# A nanobody against a YCII-related domain-containing protein

An arginine projects from a helix of our target, a YCII-related domain-containing protein. It shares the binding site with aromatic and aliphatic side chains, an aspartate and a glutamate. Every structure and binding effect here is a prediction, since none of these binders has been made or tested.

Target sequence: MEFVVFYTLREGADRARVLEVYPRHKAYYEAFRAHGGGLLALGPFQTPDPAASSMGLFSSREDAERFIADDPFVLEGLAEPRVLEWNAVRFT

Starting nanobody: EVQLVESGGGVVQPGGSLRLSCVASRITVSKNPMAWYRQTPGNQRDWLATILTNGITIYADSVKGRFTVSRDNAKNTVYLQMNSLRPEDTALYYCRDPRNKYWGQGTLVTVSS

Predicted complex (target, then binder):
């Protein structure tokens, strides 16, 4: 698990618009996983930060890039994604 | 410039079926997510269905099981098959290219006896 996508909400992405798009986003990430997509975790931070409002964890860069390409939040211009490579040391 | 042209709307009885078509130009439907929406007077456009770039389809809960989105790449066309139509399905139906943010002009579906 080495790939992180940070999402930043764009200026002008108000709460009503985000809530309107959310059902599409949910249908999308459920379908992505159901068809073998390597999405491991996804969700908003409890408190948004200038660095990111939410993040996702992916098993490969290819899956991360494929996911963001058709993500309704990205397509609607509500969120800007950036992919980070995480050289994680895992502890049991 | 991208053009999306919907057709196939009309008047149908409750329980009936219709197939809507959306012919695209200047985009390739197999390389873009393509979506269907509908709108009733005085309301926002409601998302119904999307066919993703890889061909996977997703649906709003309100139409799941009754509507099917598909595409014909050779004709650069997206379809919406609507079955078990109800009076509340009466609306103007739009095709959308969400990546490039284009809308068609809509095709009217009226479900009444």

Numbering runs sequentially along each chain rather than following an antibody scheme. Initially, the nanobody's framework meets target Arg24 through Tyr37 and Trp47, while its binding loops (CDRs) cover the neighboring helical surface. Mutations are always in the binder, and each variant is built on and compared with the incumbent, the best design so far.

## P33Y/L52Y/I56V

Pro33 in CDR1 rests on target Asp70. In CDR2, Leu52 touches target Tyr28, and Ile56 touches target His35. The variant is predicted to bind far worse and has no reliable pose. Two added rings may crowd the interface, though their effects cannot be separated from the valine's.

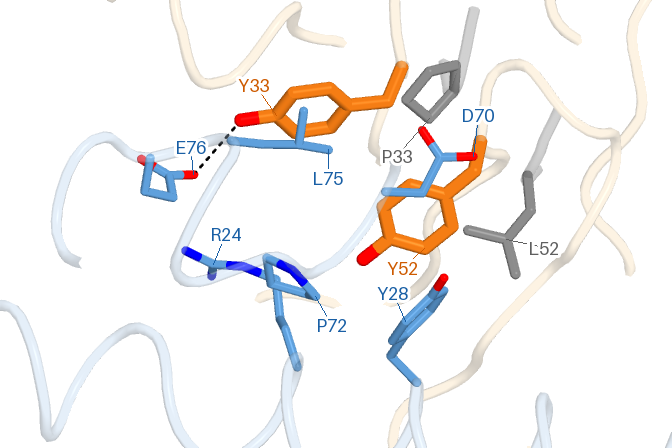
L52Y and P33Y near target Tyr28 and Asp70, with old side chains gray, new ones orange and target residues blue. Throughout, dashed lines are the polar contacts of just the one model drawn; the description keeps to bonds found in a majority of the models.

## I56S/P98A

Ile56 lies against target His35, and Pro98 in CDR3 against target Leu75. Shrinking both is expected to hurt. Ser56 keeps its contact, but Ala98 only grazes Leu75, and binder Thr53 loses its backbone hydrogen bond to target Asp70. Reduced nonpolar packing is a plausible cause.

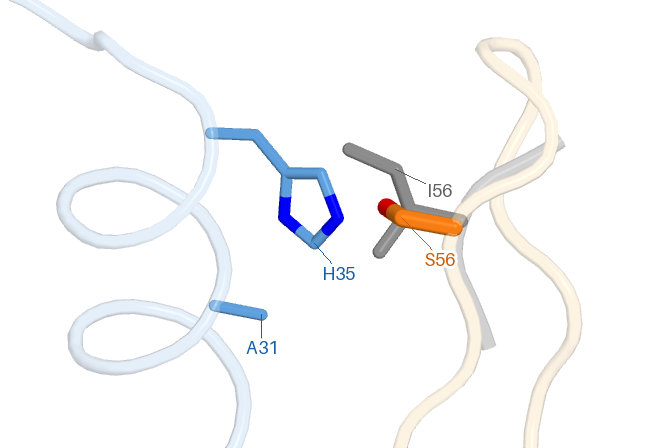
I56S beside target Ala31 and His35.

## T53N/K101I

Thr53 in CDR2 hydrogen-bonds to target Asp70 through both backbone and side chain. Lys101 in CDR3 brushes target Leu75, Glu76 and Gly77. This pair underperforms badly in silico, leaving the pose uncertain. Asparagine may not reproduce threonine's bonding geometry, or the lysine's charge may be missed.

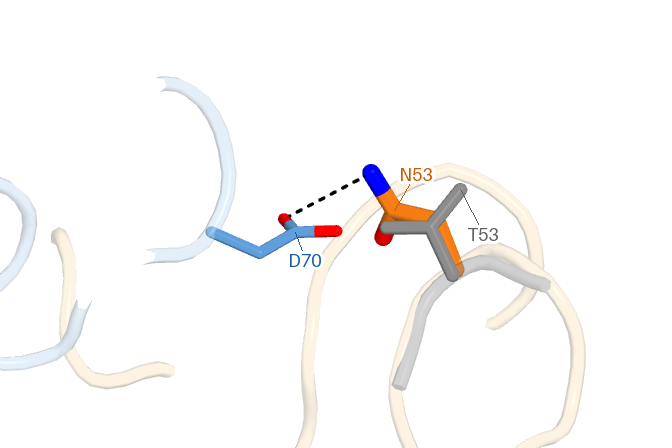
T53N beside target Asp70.

## I58F/R96N

Ile58 in CDR2 covers target Ala27 and Tyr28. Arg96 in CDR3 forms a salt bridge with target Glu76 but lies close to the like-charged target Arg24. The variant is predicted to bind better and becomes the incumbent.

Phe58 extends the packing to target Ala31, Asn96 makes no stable contact, and binder Leu52 now reaches target Asp70. Broader packing and relief from repulsion may together outweigh the loss of the salt bridge and of the hydrogen bonds made by binder Thr53 and Arg99.

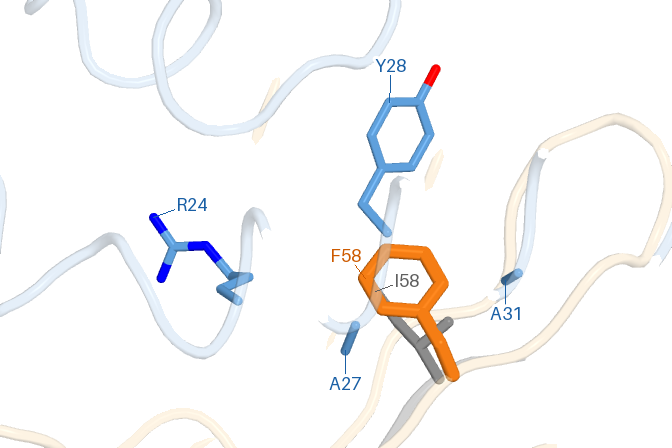
I58F among target Arg24, Ala27, Tyr28 and Ala31.

## L52F/R99E

Leu52 sits against target Tyr28 and Asp70, and Arg99 in CDR3 pairs with that aspartate. These mutations are expected to hurt greatly, and no dependable pose emerges. Glutamate would repel Asp70, while phenylalanine may be too large for its space.

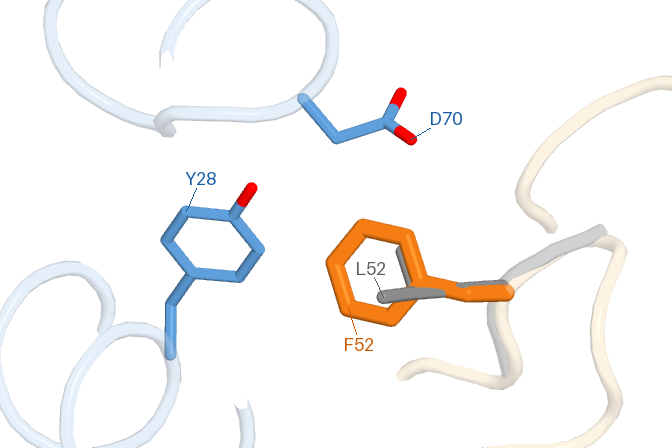
L52F near target Tyr28 and Asp70, with the variant overlaid on the earlier design's pose.

## L52Y/F58L

Leu52 contacts target Tyr28 and Asp70, while Phe58 spans target Ala27, Tyr28 and Ala31. Predicted binding is much worse, with no settled pose. A ring at position 52 is again suspect, although removing the ring at 58 could contribute.

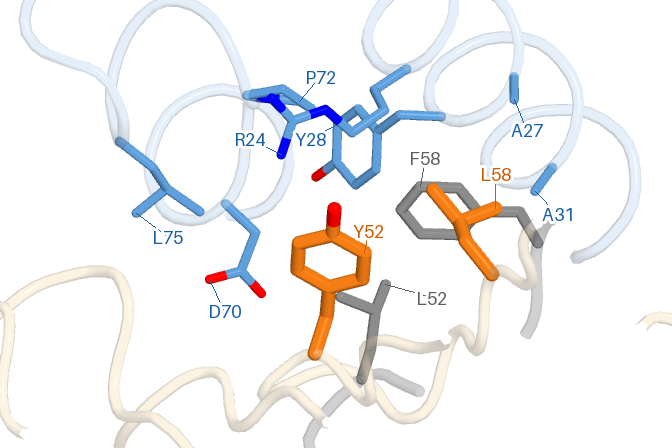
F58L and L52Y around target Ala27, Tyr28, Ala31 and Asp70.

## L52T/P98E/R99K

Leu52 touches target Tyr28 and Asp70, Pro98 now only skims target Leu75, and Arg99 bridges to Asp70. The triple variant outperforms the incumbent in silico and replaces it.

Thr52 keeps both contacts. Glu98 forms a salt bridge with target Arg24, despite lying near target Glu76, and Lys99 trades the Asp70 bridge for packing against Leu75. Elsewhere in the binder, Thr53 regains its hydrogen bonds to Asp70 and Pro33 reaches Leu75, though Phe58 leaves target Ala31. The new charge pair and a compact residue at 52 could both matter.

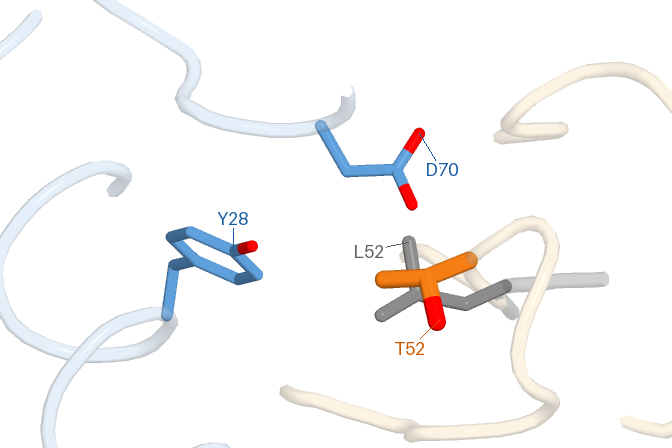
L52T beside target Tyr28 and Asp70.

## T53R/N54Y

Thr53 hydrogen-bonds to target Asp70, and its CDR2 neighbor Asn54 leans on target Arg66. The pair is expected to help, and both mutations are carried forward.

Arg53 retains the backbone hydrogen bond to Asp70 and adds a salt bridge. It also lies against target Ala69 and hydrogen-bonds to its backbone. Tyr54 stays on Arg66, where an aromatic face can complement a positive charge. The arginine's network suggests an explanation, but neither mutation is tried alone.

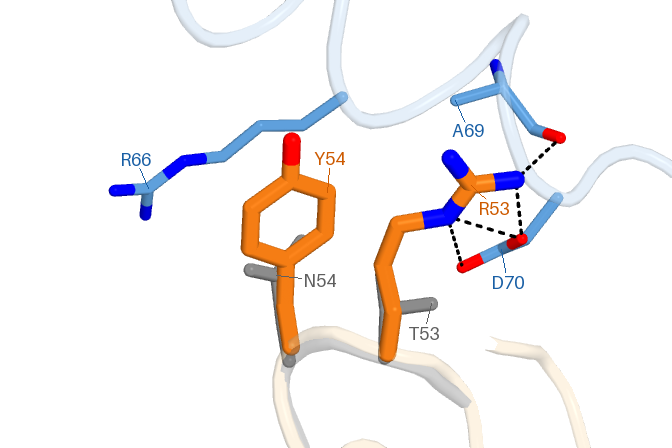
T53R and N54Y with target Arg66, Ala69 and Asp70.

## Y54V/F58L

Tyr54 rests on target Arg66, and Phe58 now contacts target Arg24, Ala27, Tyr28 and Pro72. Without these rings, the nanobody is predicted to bind far worse. Val54 hardly reaches Arg66, and Leu58 keeps only Ala27 and Tyr28. Binder Lys101 also comes near Arg24. Lost packing, perhaps with added repulsion, probably explains the decline.

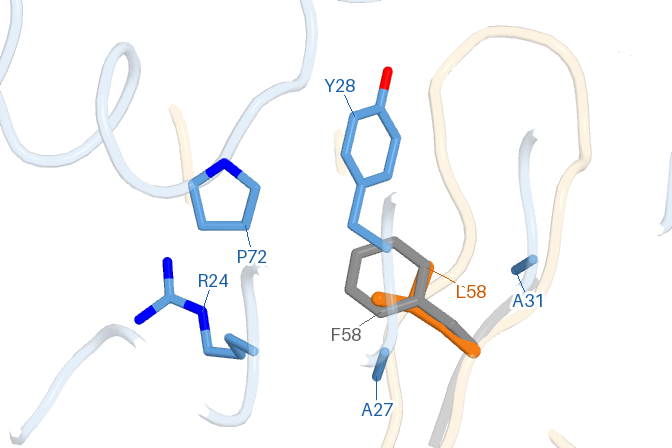
F58L among target Arg24, Ala27, Tyr28 and Pro72.

## T52Y/Y54I/K99T

Thr52 touches target Tyr28 and Asp70, Tyr54 touches target Arg66, and Lys99 touches target Leu75. In silico, the variant underperforms severely and lacks a trustworthy pose. Every variant with a ring at 52 has behaved this way, which suggests limited room, though each carries other mutations.

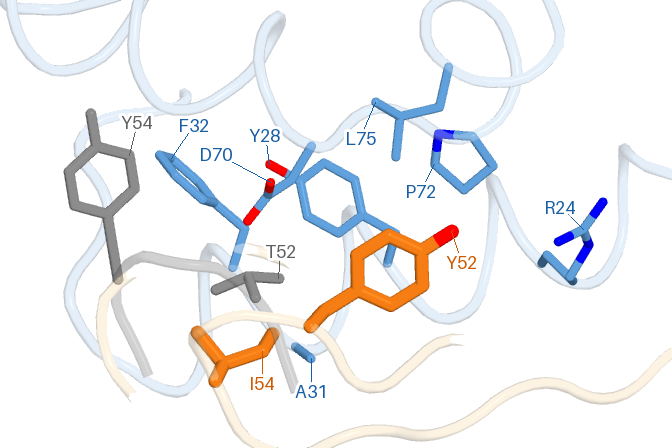
T52Y and Y54I, with target residues including Tyr28 and Asp70.

## I56A/F58L

Ile56 now covers target Ala31, Phe32 and His35, while Phe58 stretches from target Arg24 to Pro72. Trimming both is expected to hurt considerably. Ala56 retains only His35, and Leu58 only target Ala27 and Tyr28. Binder Thr52 and Arg53 also lose some packing. This largely nonpolar patch seems to need side chains big enough to cover it.

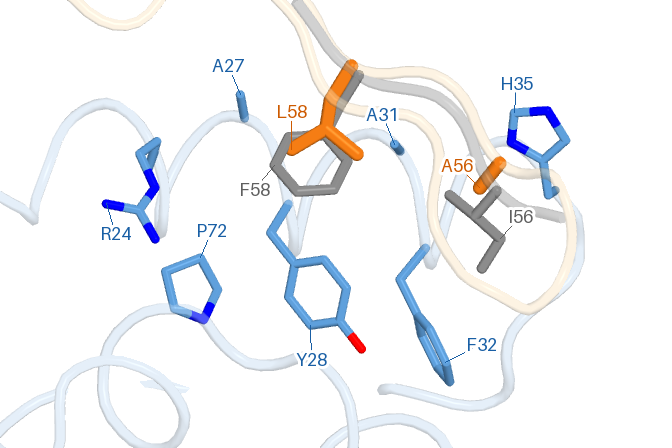
F58L and I56A along target Arg24, Tyr28, Phe32 and His35.

## T52R/I56L/K99Q

Thr52 meets target Tyr28 and Asp70, Ile56 meets target Ala31, Phe32 and His35, and Lys99 meets target Leu75. The result is a far worse predicted binder with no credible pose. Arginine could in principle pair with Asp70, but it may be too bulky at 52. The other mutations could share the blame.

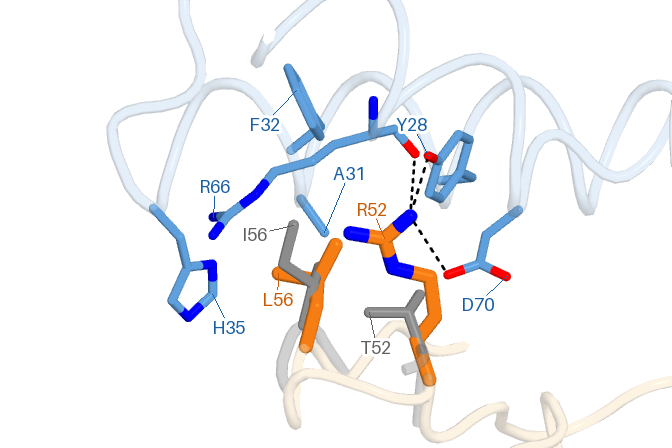
I56L and T52R near target Tyr28, Phe32, His35 and Asp70.

## T52S/T57A

Thr52 contacts target Tyr28 and Asp70, whereas Thr57 in CDR2 lies at the fringe of target Ala31 and His35. Predicted binding is essentially unchanged, so the incumbent stays. Ser52 keeps Asp70 but loses Tyr28, and Ala57 remains peripheral. Both positions appear to tolerate a smaller residue.

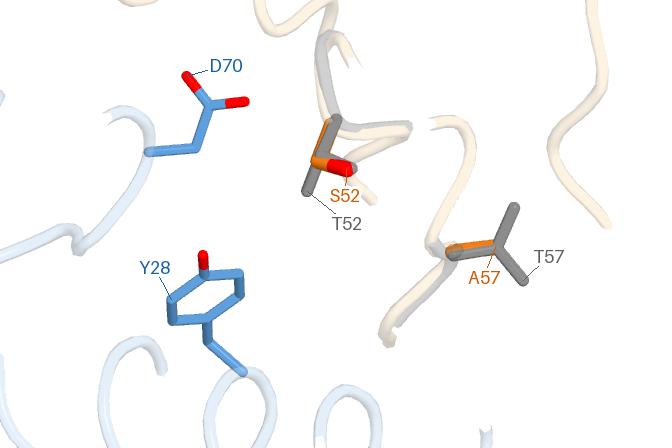
T52S and T57A, with target Tyr28 and Asp70.

## Y54W/E98R

Tyr54 lies on target Arg66, and Glu98 pairs with target Arg24. The variant underperforms by a wide margin in silico. Trp54 keeps Arg66 and adds target Ala69. Arg98 gains a salt bridge to target Glu76 and packing against target Leu75, but it brings positive charge next to Arg24. Binder Trp47, Lys99 and Lys101 each lose a contact. The charge reversal is the likelier cause, and it echoes the Arg96 repulsion in the starting design.

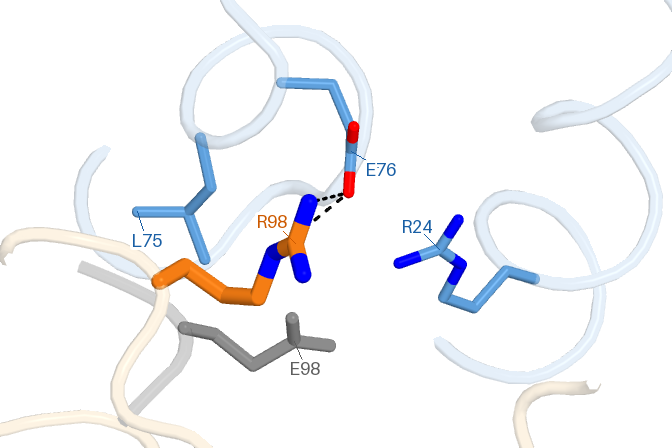
E98R among target Arg24, Leu75 and Glu76.

## Y54I/K99M/K101L

Tyr54 touches target Arg66, and Lys99 touches target Leu75. Lys101 now hydrogen-bonds to the Leu75 backbone and pairs with target Glu76. These nonpolar replacements are expected to hurt substantially. Ile54 and Met99 make only glancing contacts, and Leu101 has no lasting partner. Leucine can supply neither of the lysine's polar interactions, which may account for part of the loss.

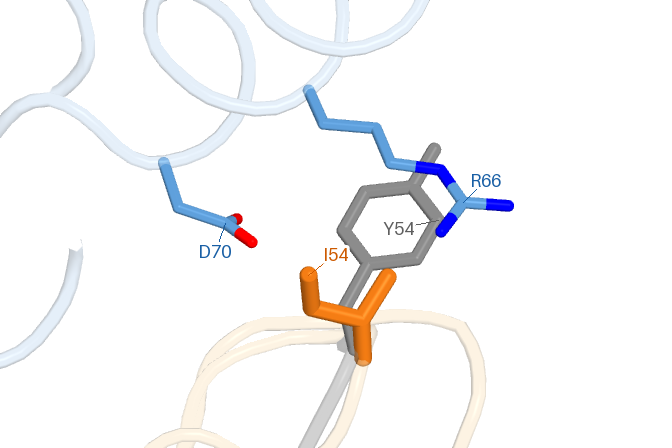
Y54I near target Arg66 and Asp70.

## R53K/Y54L/F58L

Arg53 engages target Ala69 and Asp70, Tyr54 lies on target Arg66, and Phe58 spans target Arg24, Ala27, Tyr28 and Pro72. This variant is predicted to bind much worse. Lys53 keeps only the backbone hydrogen bond to Asp70, so conserving the charge does not conserve the network. Leu54 still touches Arg66, but Leu58 again misses Arg24 and Pro72. Both sets of lost contacts probably contribute.

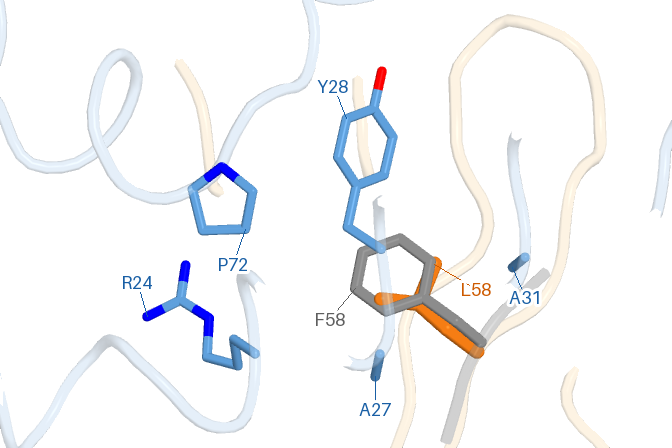
F58L beside target Arg24, Ala27, Tyr28 and Pro72.

## The final design

The best design is the T53R/N54Y variant, which also carries I58F/R96N and L52T/P98E/R99K. It is predicted to bind far better than the starting nanobody, and its interface is modelled with confidence.

Final nanobody: EVQLVESGGGVVQPGGSLRLSCVASRITVSKNPMAWYRQTPGNQRDWLATITRYGITFYADSVKGRFTVSRDNAKNTVYLQMNSLRPEDTALYYCNDEKNKYWGQGTLVTVSS

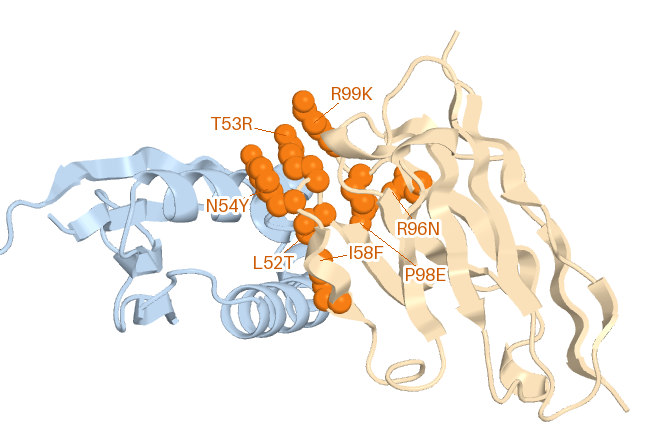
The final complex, with the target pale blue, the binder pale orange and side chains that differ from the start as orange spheres.

## What this target wants

The predictions favor matching the site's charges. Binder Arg53 engages target Asp70 and the Ala69 backbone, Glu98 pairs with target Arg24, and Lys101 meets target Glu76 and the Leu75 backbone. Framework residues Tyr37 and Trp47 also hold Arg24.

They also favor broad packing: binder Phe58 across target Arg24, Ala27, Tyr28 and Pro72, Ile56 over target Ala31, Phe32 and His35, and Tyr54 on target Arg66. Binder Pro33 and Lys99 cover target Leu75. Position 52 suits a compact residue such as threonine or serine.

The features to avoid are rings or arginine at binder position 52, positive charge near target Arg24, small residues at 56, leucine at 58 and aliphatic replacements at 54 or 101. Because every variant combines mutations, these preferences are inferred from patterns rather than established one residue at a time.